Student: The target is a Tat pathway signal protein from Caulobacterales: MTSRRSLLILAAALAAAPPLARAEEQKKKGGGLTYLQLQTLSATVLRGDGRRGVMTVEVGVDIPNNGLRARAQISQPRLRAAYVQALQTYASGLGPGAPPDADYISRMLQTETDHVLGGPGGKLLLGTILIN

The starting design is a 76-residue minibinder: GSEYEQVPVKDLEEAAKRIKKSGFYEAFKEMLKEALKSPADAPILIILPVKPNGRFLYAEVSKEEVRELLEALLNA

Predicted structure:
């Protein structure tokens, strides 16, 4: 197998629903096969000058179990709704210009993941947080 | 709360290359593109998902620095 760059995985990771595009080579073990990338989350925050800003958060979920992952794919709209609601509730409590608590956000979204999936088994992965 | 280590934008570029193999790299580039569309000229805060010393790396950057960062990532 060629040592191709993971460009295919990065491109596929931008899709909200995982495509079957890797199907013919997708019997191979790897983190990408158990990982679901979600569309980036957004929430309104107050900036230090009191104006409105936008907090943008990258998220994904790693789900090793095949059956649970299939259910999670079907439940992606529920996952997104729960994440957006939780993130906005958190962001609304931040003071003007306050830095977000990345570890708390990770725990909060993990709780939402477990709730939507009906138990443990999906590991929430938090990516970049950007505030403008 | 979380602990943060402020870094210059150059170190942010190097740290972003380490996530190049993950699903977050393309999303990061889209986040930068979207940030550039904002009319605000306030500093942009970026927190990367890396904790080399137990602290998240973050940078406070101008829109011009975001533009430069995005160009560097697109040409990499």
């Amino acid at each position: 197998m060629t040592s191709r760059r993971s460009l295919l995985i990065l491109a596929a990771a931008l899709a909200a629903a995982p495509p079957l595009a890797r199907a013919e080579e997708q019997k191979k073990k790897g983190g990408g096969l158990t990982y679901l990338q979600l569309q980036t989350l957004s929430a309104t925050v107050l900036r230090g000058d009191g104006r409105r800003g936008v907090m943008t958060v990258e998220v994904g979920v790693d789900i090793p179990n095949n059956g649970l992952r299939a259910r999670a794919q079907i439940s992606q709209p529920r996952l997104r709704a729960a994440y957006v609601q939780a993130l906005q509730t958190y962001a609304s409590g931040l003071g003007p210009g306050a830095p977000p608590d990345a570890d708390y956000i990770s725990r909060m979204l993990q709780t939402e993941t477990d709730h939507v999936l009906g138990g443990p088994g999906g590991k929430l992965l938090l990516g970049t947080i950007l505030i403008n | 709360g979380s602990e943060y280590e402020q870094v210059p934008v150059k170190d942010l570029e190097e740290a972003a290359k380490r996530i190049k193999k993950s699903g977050f790299y393309e999303a990061f580039k889209e986040m930068l593109k979207e940030a550039l569309k904002s009319p605000a000229d306030a500093p942009i805060l970026i927190i990367l998902p890396v904790k080399p010393n137990g602290r998240f790396l973050y940078a406070e950057v101008s829109k011009e620095e975001v533009r430069e960062l995005l160009e560097a990532l697109l040409n990499a």

Where do they meet?

Tutor: The binder's second strand pairs with target I129 and I131. Its second helix covers a sheet surface including target E58 and L125 to L130, while its N-terminus meets target P100 to D103. Structures and outcomes alike come from a computational model that judges predicted interfaces, not from measurement.

Student: With the start as the current lead, what do S2P and E26K do?

Tutor: The pair ranks worse. Binder S2, in the N-terminal loop, hydrogen bonds to target D101 and the backbone of A102 and D103. Proline has neither hydroxyl nor backbone NH and loses these bonds. That is the likely cost, since binder position 26 has no lasting contact either way.

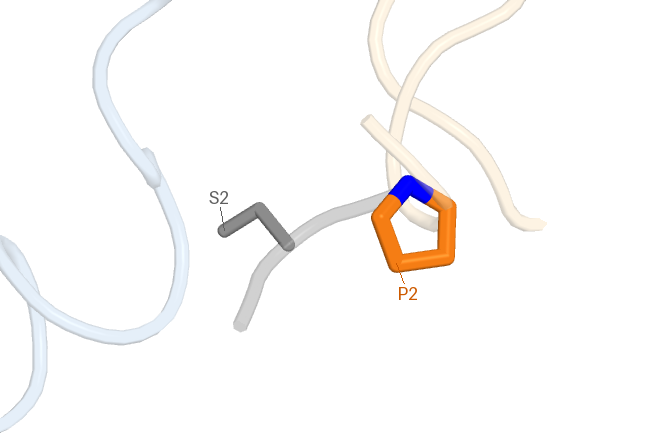
S2P, with the old side chain gray and the new orange; target residues, blue in close-ups, are too distant to draw here. Throughout, dashed lines are the polar contacts of just the one model drawn; the discussion ignores those that don't recur across predictions.

Student: What about S2K alone?

Tutor: It is disfavored by the calculation. Lysine might seem suited to target D101 and D103, but engages neither. Serine's short hydrogen bonds apparently matter more than opposite charge.

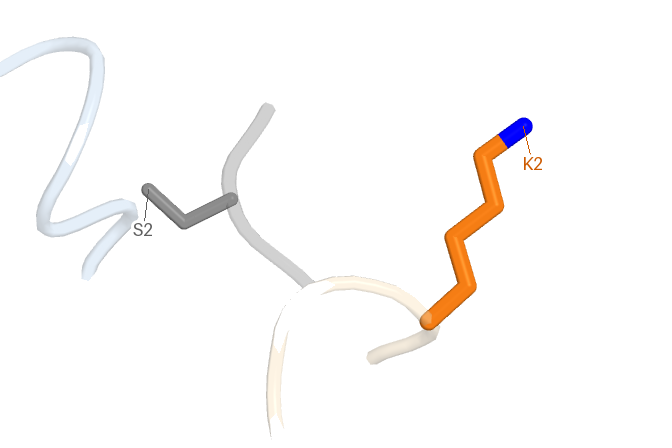
S2K, with no target residue near enough to draw.

Student: And F24M with F28E, in the second helix?

Tutor: This trial ranks worse. Methionine keeps the ring's contact with target L125 to G127, but trades Q37 and E58 for Y35. The new glutamate hydrogen bonds to target T128, yet lies against target E58. Like charges may repel, though neither mutation is isolated.

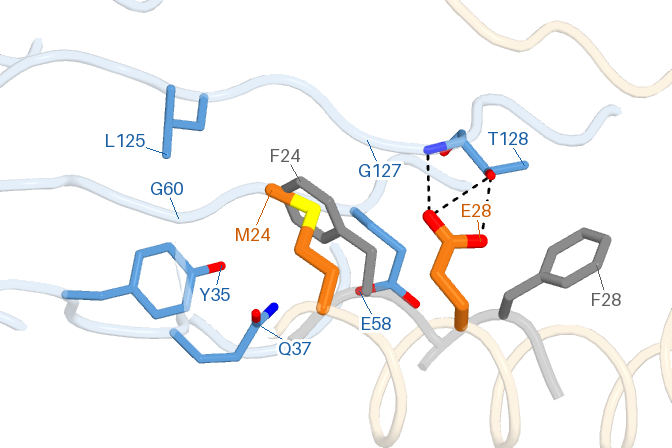
F24M and F28E near target Y35, E58, L125 and T128.

Student: How does P49W fare, in the loop after the second strand?

Tutor: Far worse. Proline rests on target G127 and T128. Tryptophan keeps the former and bonds to target L126's backbone, but the pose moves and binder I47 and L48 lose packing. The site probably lacks room for it.

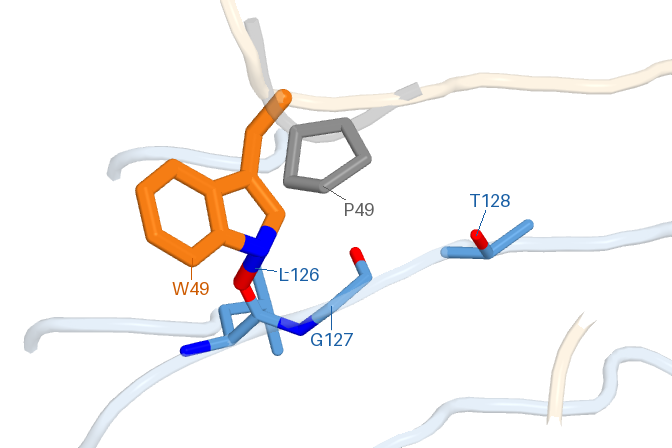
P49W beside target L126, G127 and T128.

Student: What of K20F in the first helix, with I47Q in the second strand?

Tutor: The ranking hardly changes, so neither is kept. Binder position 20 stays off the target. Glutamine gives up packing on target P100 and I129 but preserves the backbone pairing. New contacts from binder Y25 may compensate.

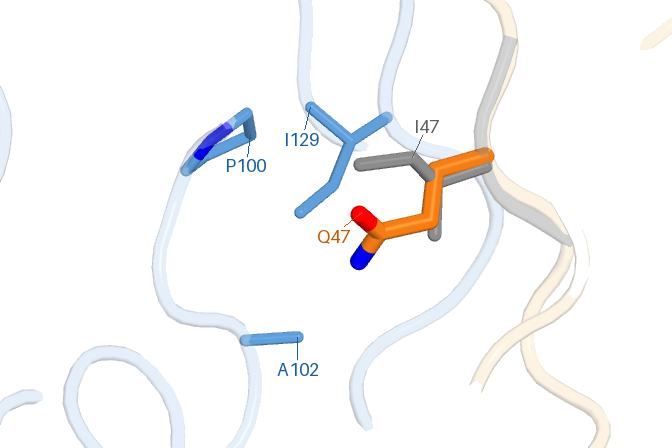
I47Q near target P100, A102 and I129.

Student: And M31N, in the second helix?

Tutor: It ranks about the same. Methionine spreads over target T56, E58, T128 and L130, whereas asparagine hydrogen bonds to E58. That polar bond seems to offset the lost packing.

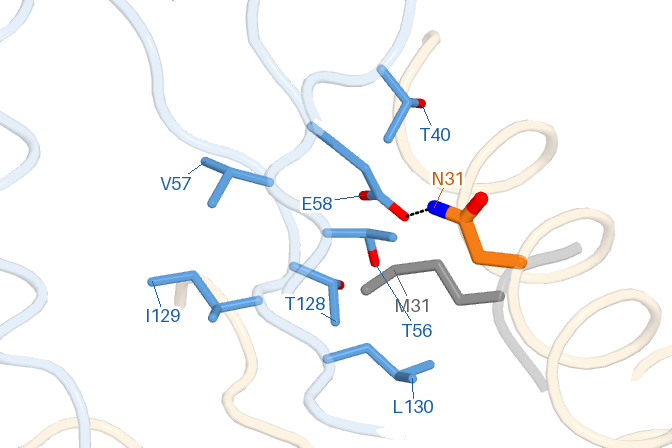
M31N facing target T56, E58, T128 and L130.

Student: What happens with L48N, in the second strand?

Tutor: The calculation strongly disfavors it. Leucine touches target T128, while asparagine holds no stable contact. So small a loss hardly explains the result; perhaps leucine also supports the binder's hydrophobic core.

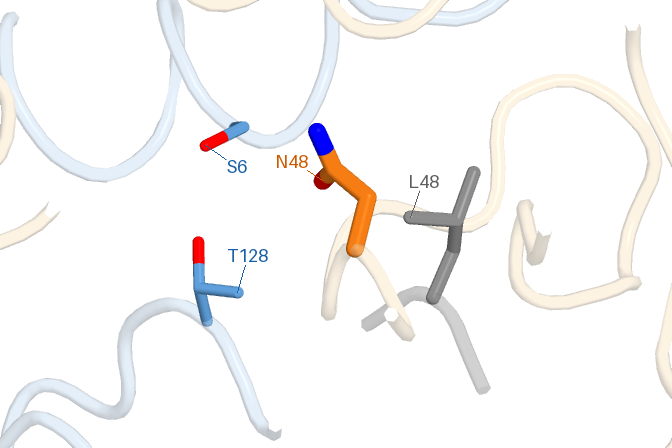
L48N with target S6 and T128.

Student: How about E26L with M31L?

Tutor: Together they rank worse. Binder L26 stays clear of the target, and L31 meets the same residues as methionine. The pose shifts and binder F24 leaves target Q37, but the contacts offer no clear cause.

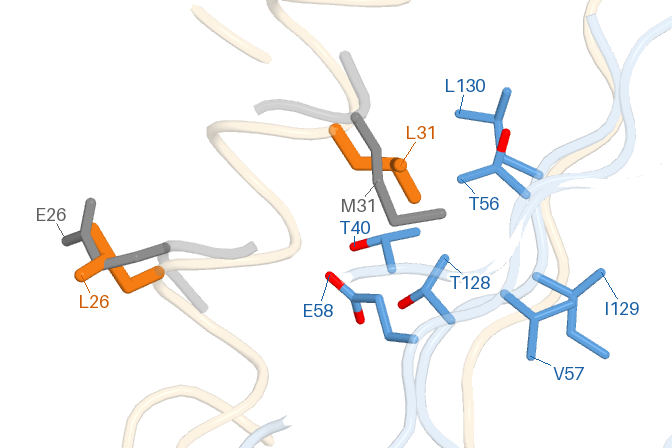
M31L and E26L, with target T56, E58, T128 and L130.

Student: And A42W with P43Y, in the loop before the second strand?

Tutor: They are disfavored. Alanine only grazes target R47, whereas tryptophan lies against R47 and R51. Tyrosine swaps proline's faint contact with target I131 for one with R47. The binder shifts, so the added bulk may disturb its seating.

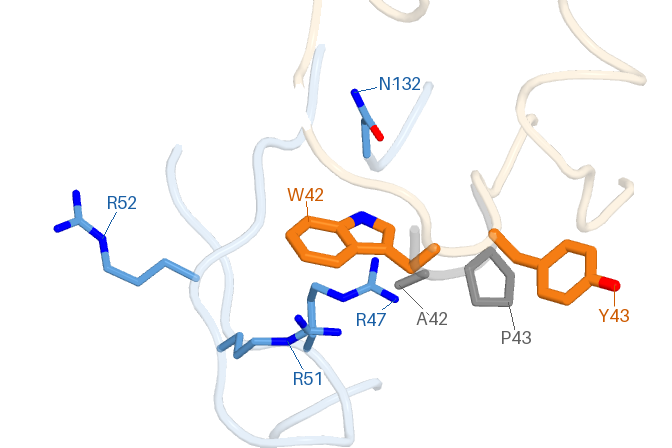
A42W and P43Y near target R47, R51, R52 and N132.

Student: What do K20W and I44F give?

Tutor: A worse ranking. Binder position 20 again contributes no contact. On the second strand, isoleucine reaches target L130 and N132, but phenylalanine keeps only N132. The ring may fit poorly, although the pairing leaves blame uncertain.

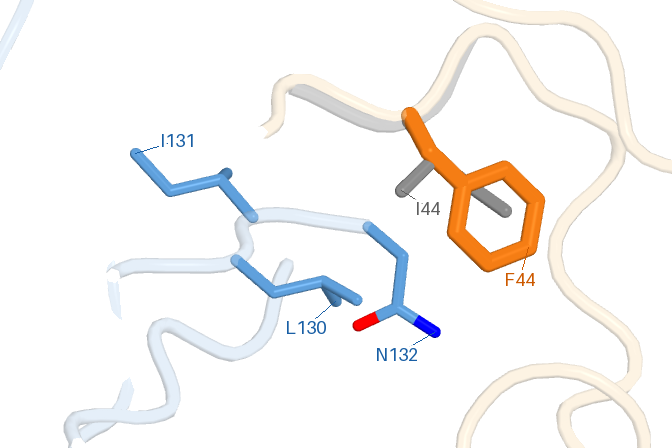
I44F beside target L130, I131 and N132.

Student: And I46V, on the same strand?

Tutor: Valine ranks worse. Both side chains touch target L130, so the contacts don't explain it. Being a carbon shorter may loosen the packing.

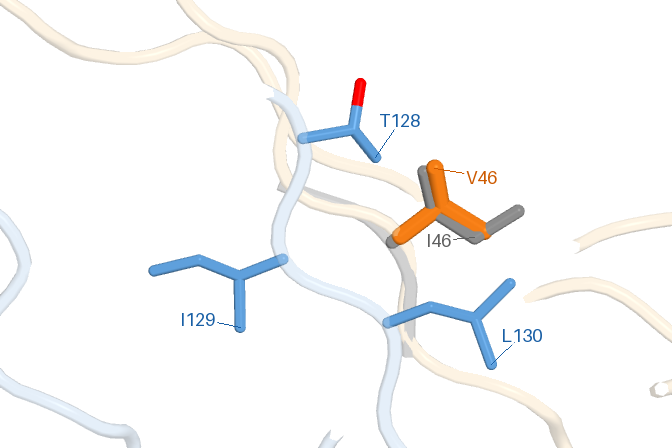
I46V near target T128, I129 and L130.

Student: What about F24L with E26R?

Tutor: The calculation has no real preference. Leucine exchanges the ring's broad footprint for target Y35 alone, and arginine just brushes target Q37 and E58. An aromatic residue at binder position 24 therefore seems dispensable.

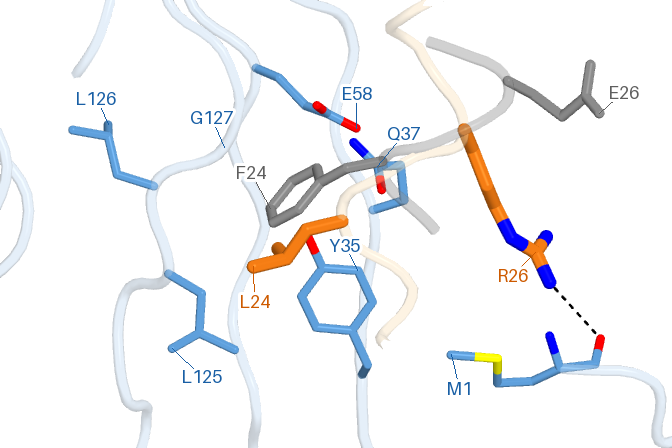
F24L and E26R near target Y35, Q37, E58 and L125.

Student: And F24L with E26I?

Tutor: Again, roughly level. Leucine now meets target G30 and L125. Binder I26 leans on target Q37, and its backbone bonds to E58, while binder F28 loses its bond there. The helix seems to redistribute its contacts without net gain. The start remains the current lead.

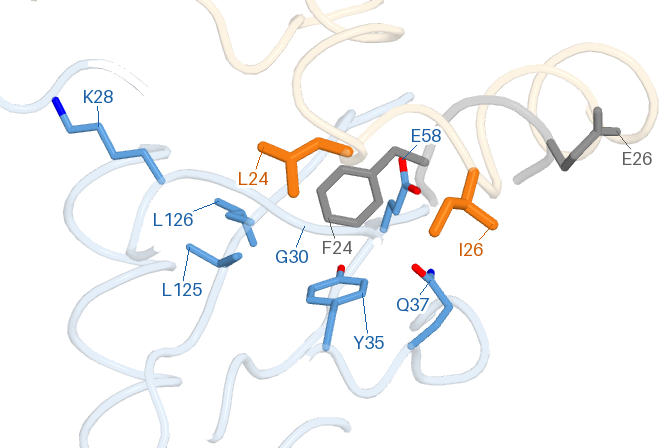
F24L and E26I near target G30, Q37, E58 and L125.

Student: How does I47E do?

Tutor: It is disfavored. Glutamate stays paired with target I129 but leaves P100, and binder S2 loses part of its bonding network. Since neutral glutamine is tolerated alongside K20F, negative charge near target D101 and D103 is a plausible cause.

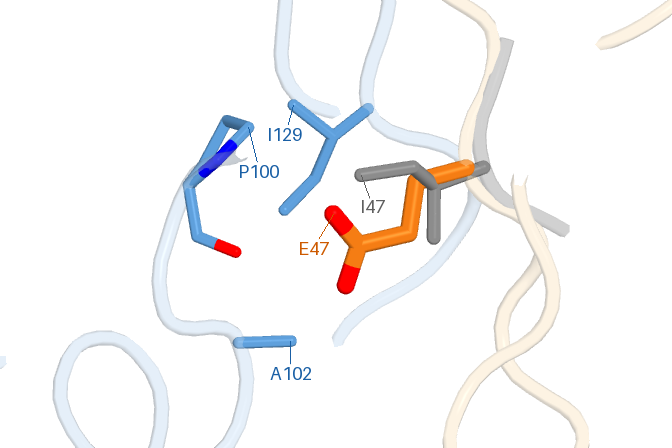
I47E beside target P100, A102 and I129.

Student: What about F24R, with F56L in the third strand?

Tutor: This pair is favored by the calculation and becomes the current lead. Arginine replaces broad aromatic packing with a salt bridge to target E58 and a hydrogen bond to L126's backbone. Leucine only skims target A102 and D103, where phenylalanine sits closely. Arginine's match to the acidic side chain is the likelier benefit, but no trial separates the mutations.

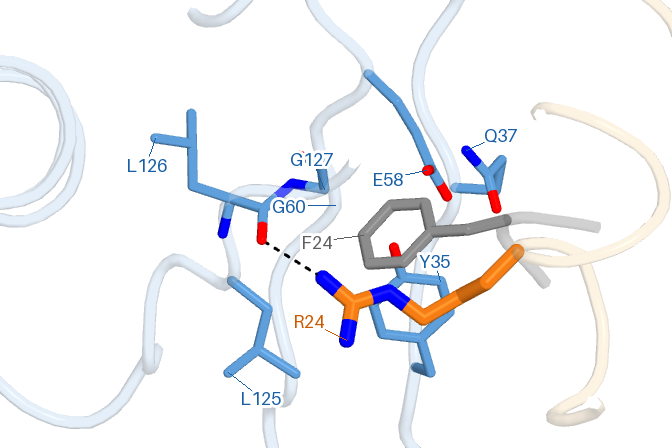
F24R near target E58, L125, L126 and G127.

Student: On that background, what does M31I do?

Tutor: It ranks better and is carried forward. Isoleucine keeps target T56, T128 and L130, dropping methionine's contacts with T40 and V57. As the pose adjusts, binder R24 adds a bond to target L125's backbone, binder E34 meets target L130, and binder S38 bonds to target N132. Binder I44, I46 and L48 lose some packing. The compact, branched side chain may let the helix settle better.

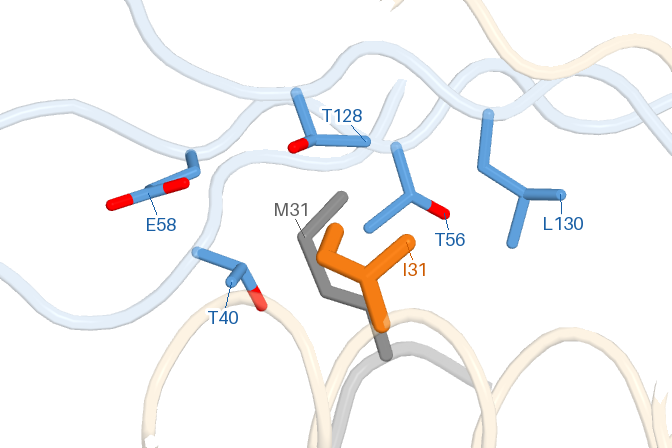
M31I facing target T56, T128 and L130.

Student: Which design comes out best overall?

Tutor: The one carrying F24R, M31I and F56L. It ranks far better than the start, with a confidently predicted interface: GSEYEQVPVKDLEEAAKRIKKSGRYEAFKEILKEALKSPADAPILIILPVKPNGRLLYAEVSKEEVRELLEALLNA

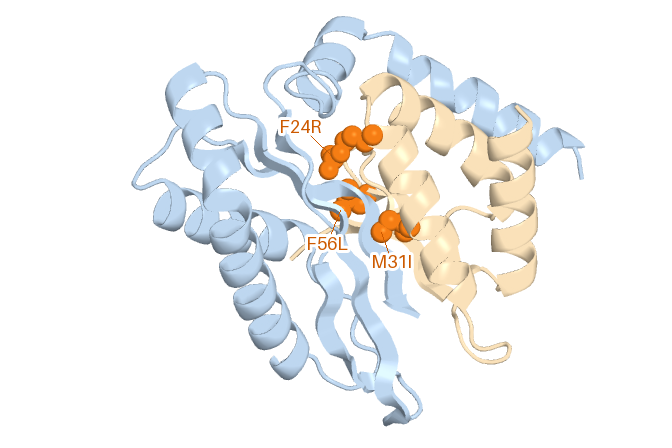
The final complex, with the target pale blue, the binder pale orange, and F24R, M31I and F56L as orange spheres.

Student: So what does this target want from a binder?

Tutor: The predictions favor a strand whose L45 and I47 pair with target I131 and I129. Beside it, binder S2 and Y4 hydrogen bond along target P100 to D103, and binder K51 forms a salt bridge with target D103. On the helix, they favor arginine at 24 facing target E58, at least alongside F56L, and then isoleucine at 31 over target T56, T128 and L130.

They also favor keeping binder I46 and especially L48 and P49, although L48 need not touch the target. Avoid replacing S2 with proline or lysine, or placing an acid at 47, a polar residue at 48 or bulk at 49. Paired mutations argue more tentatively against an acid at 28 and large rings at 42 to 44.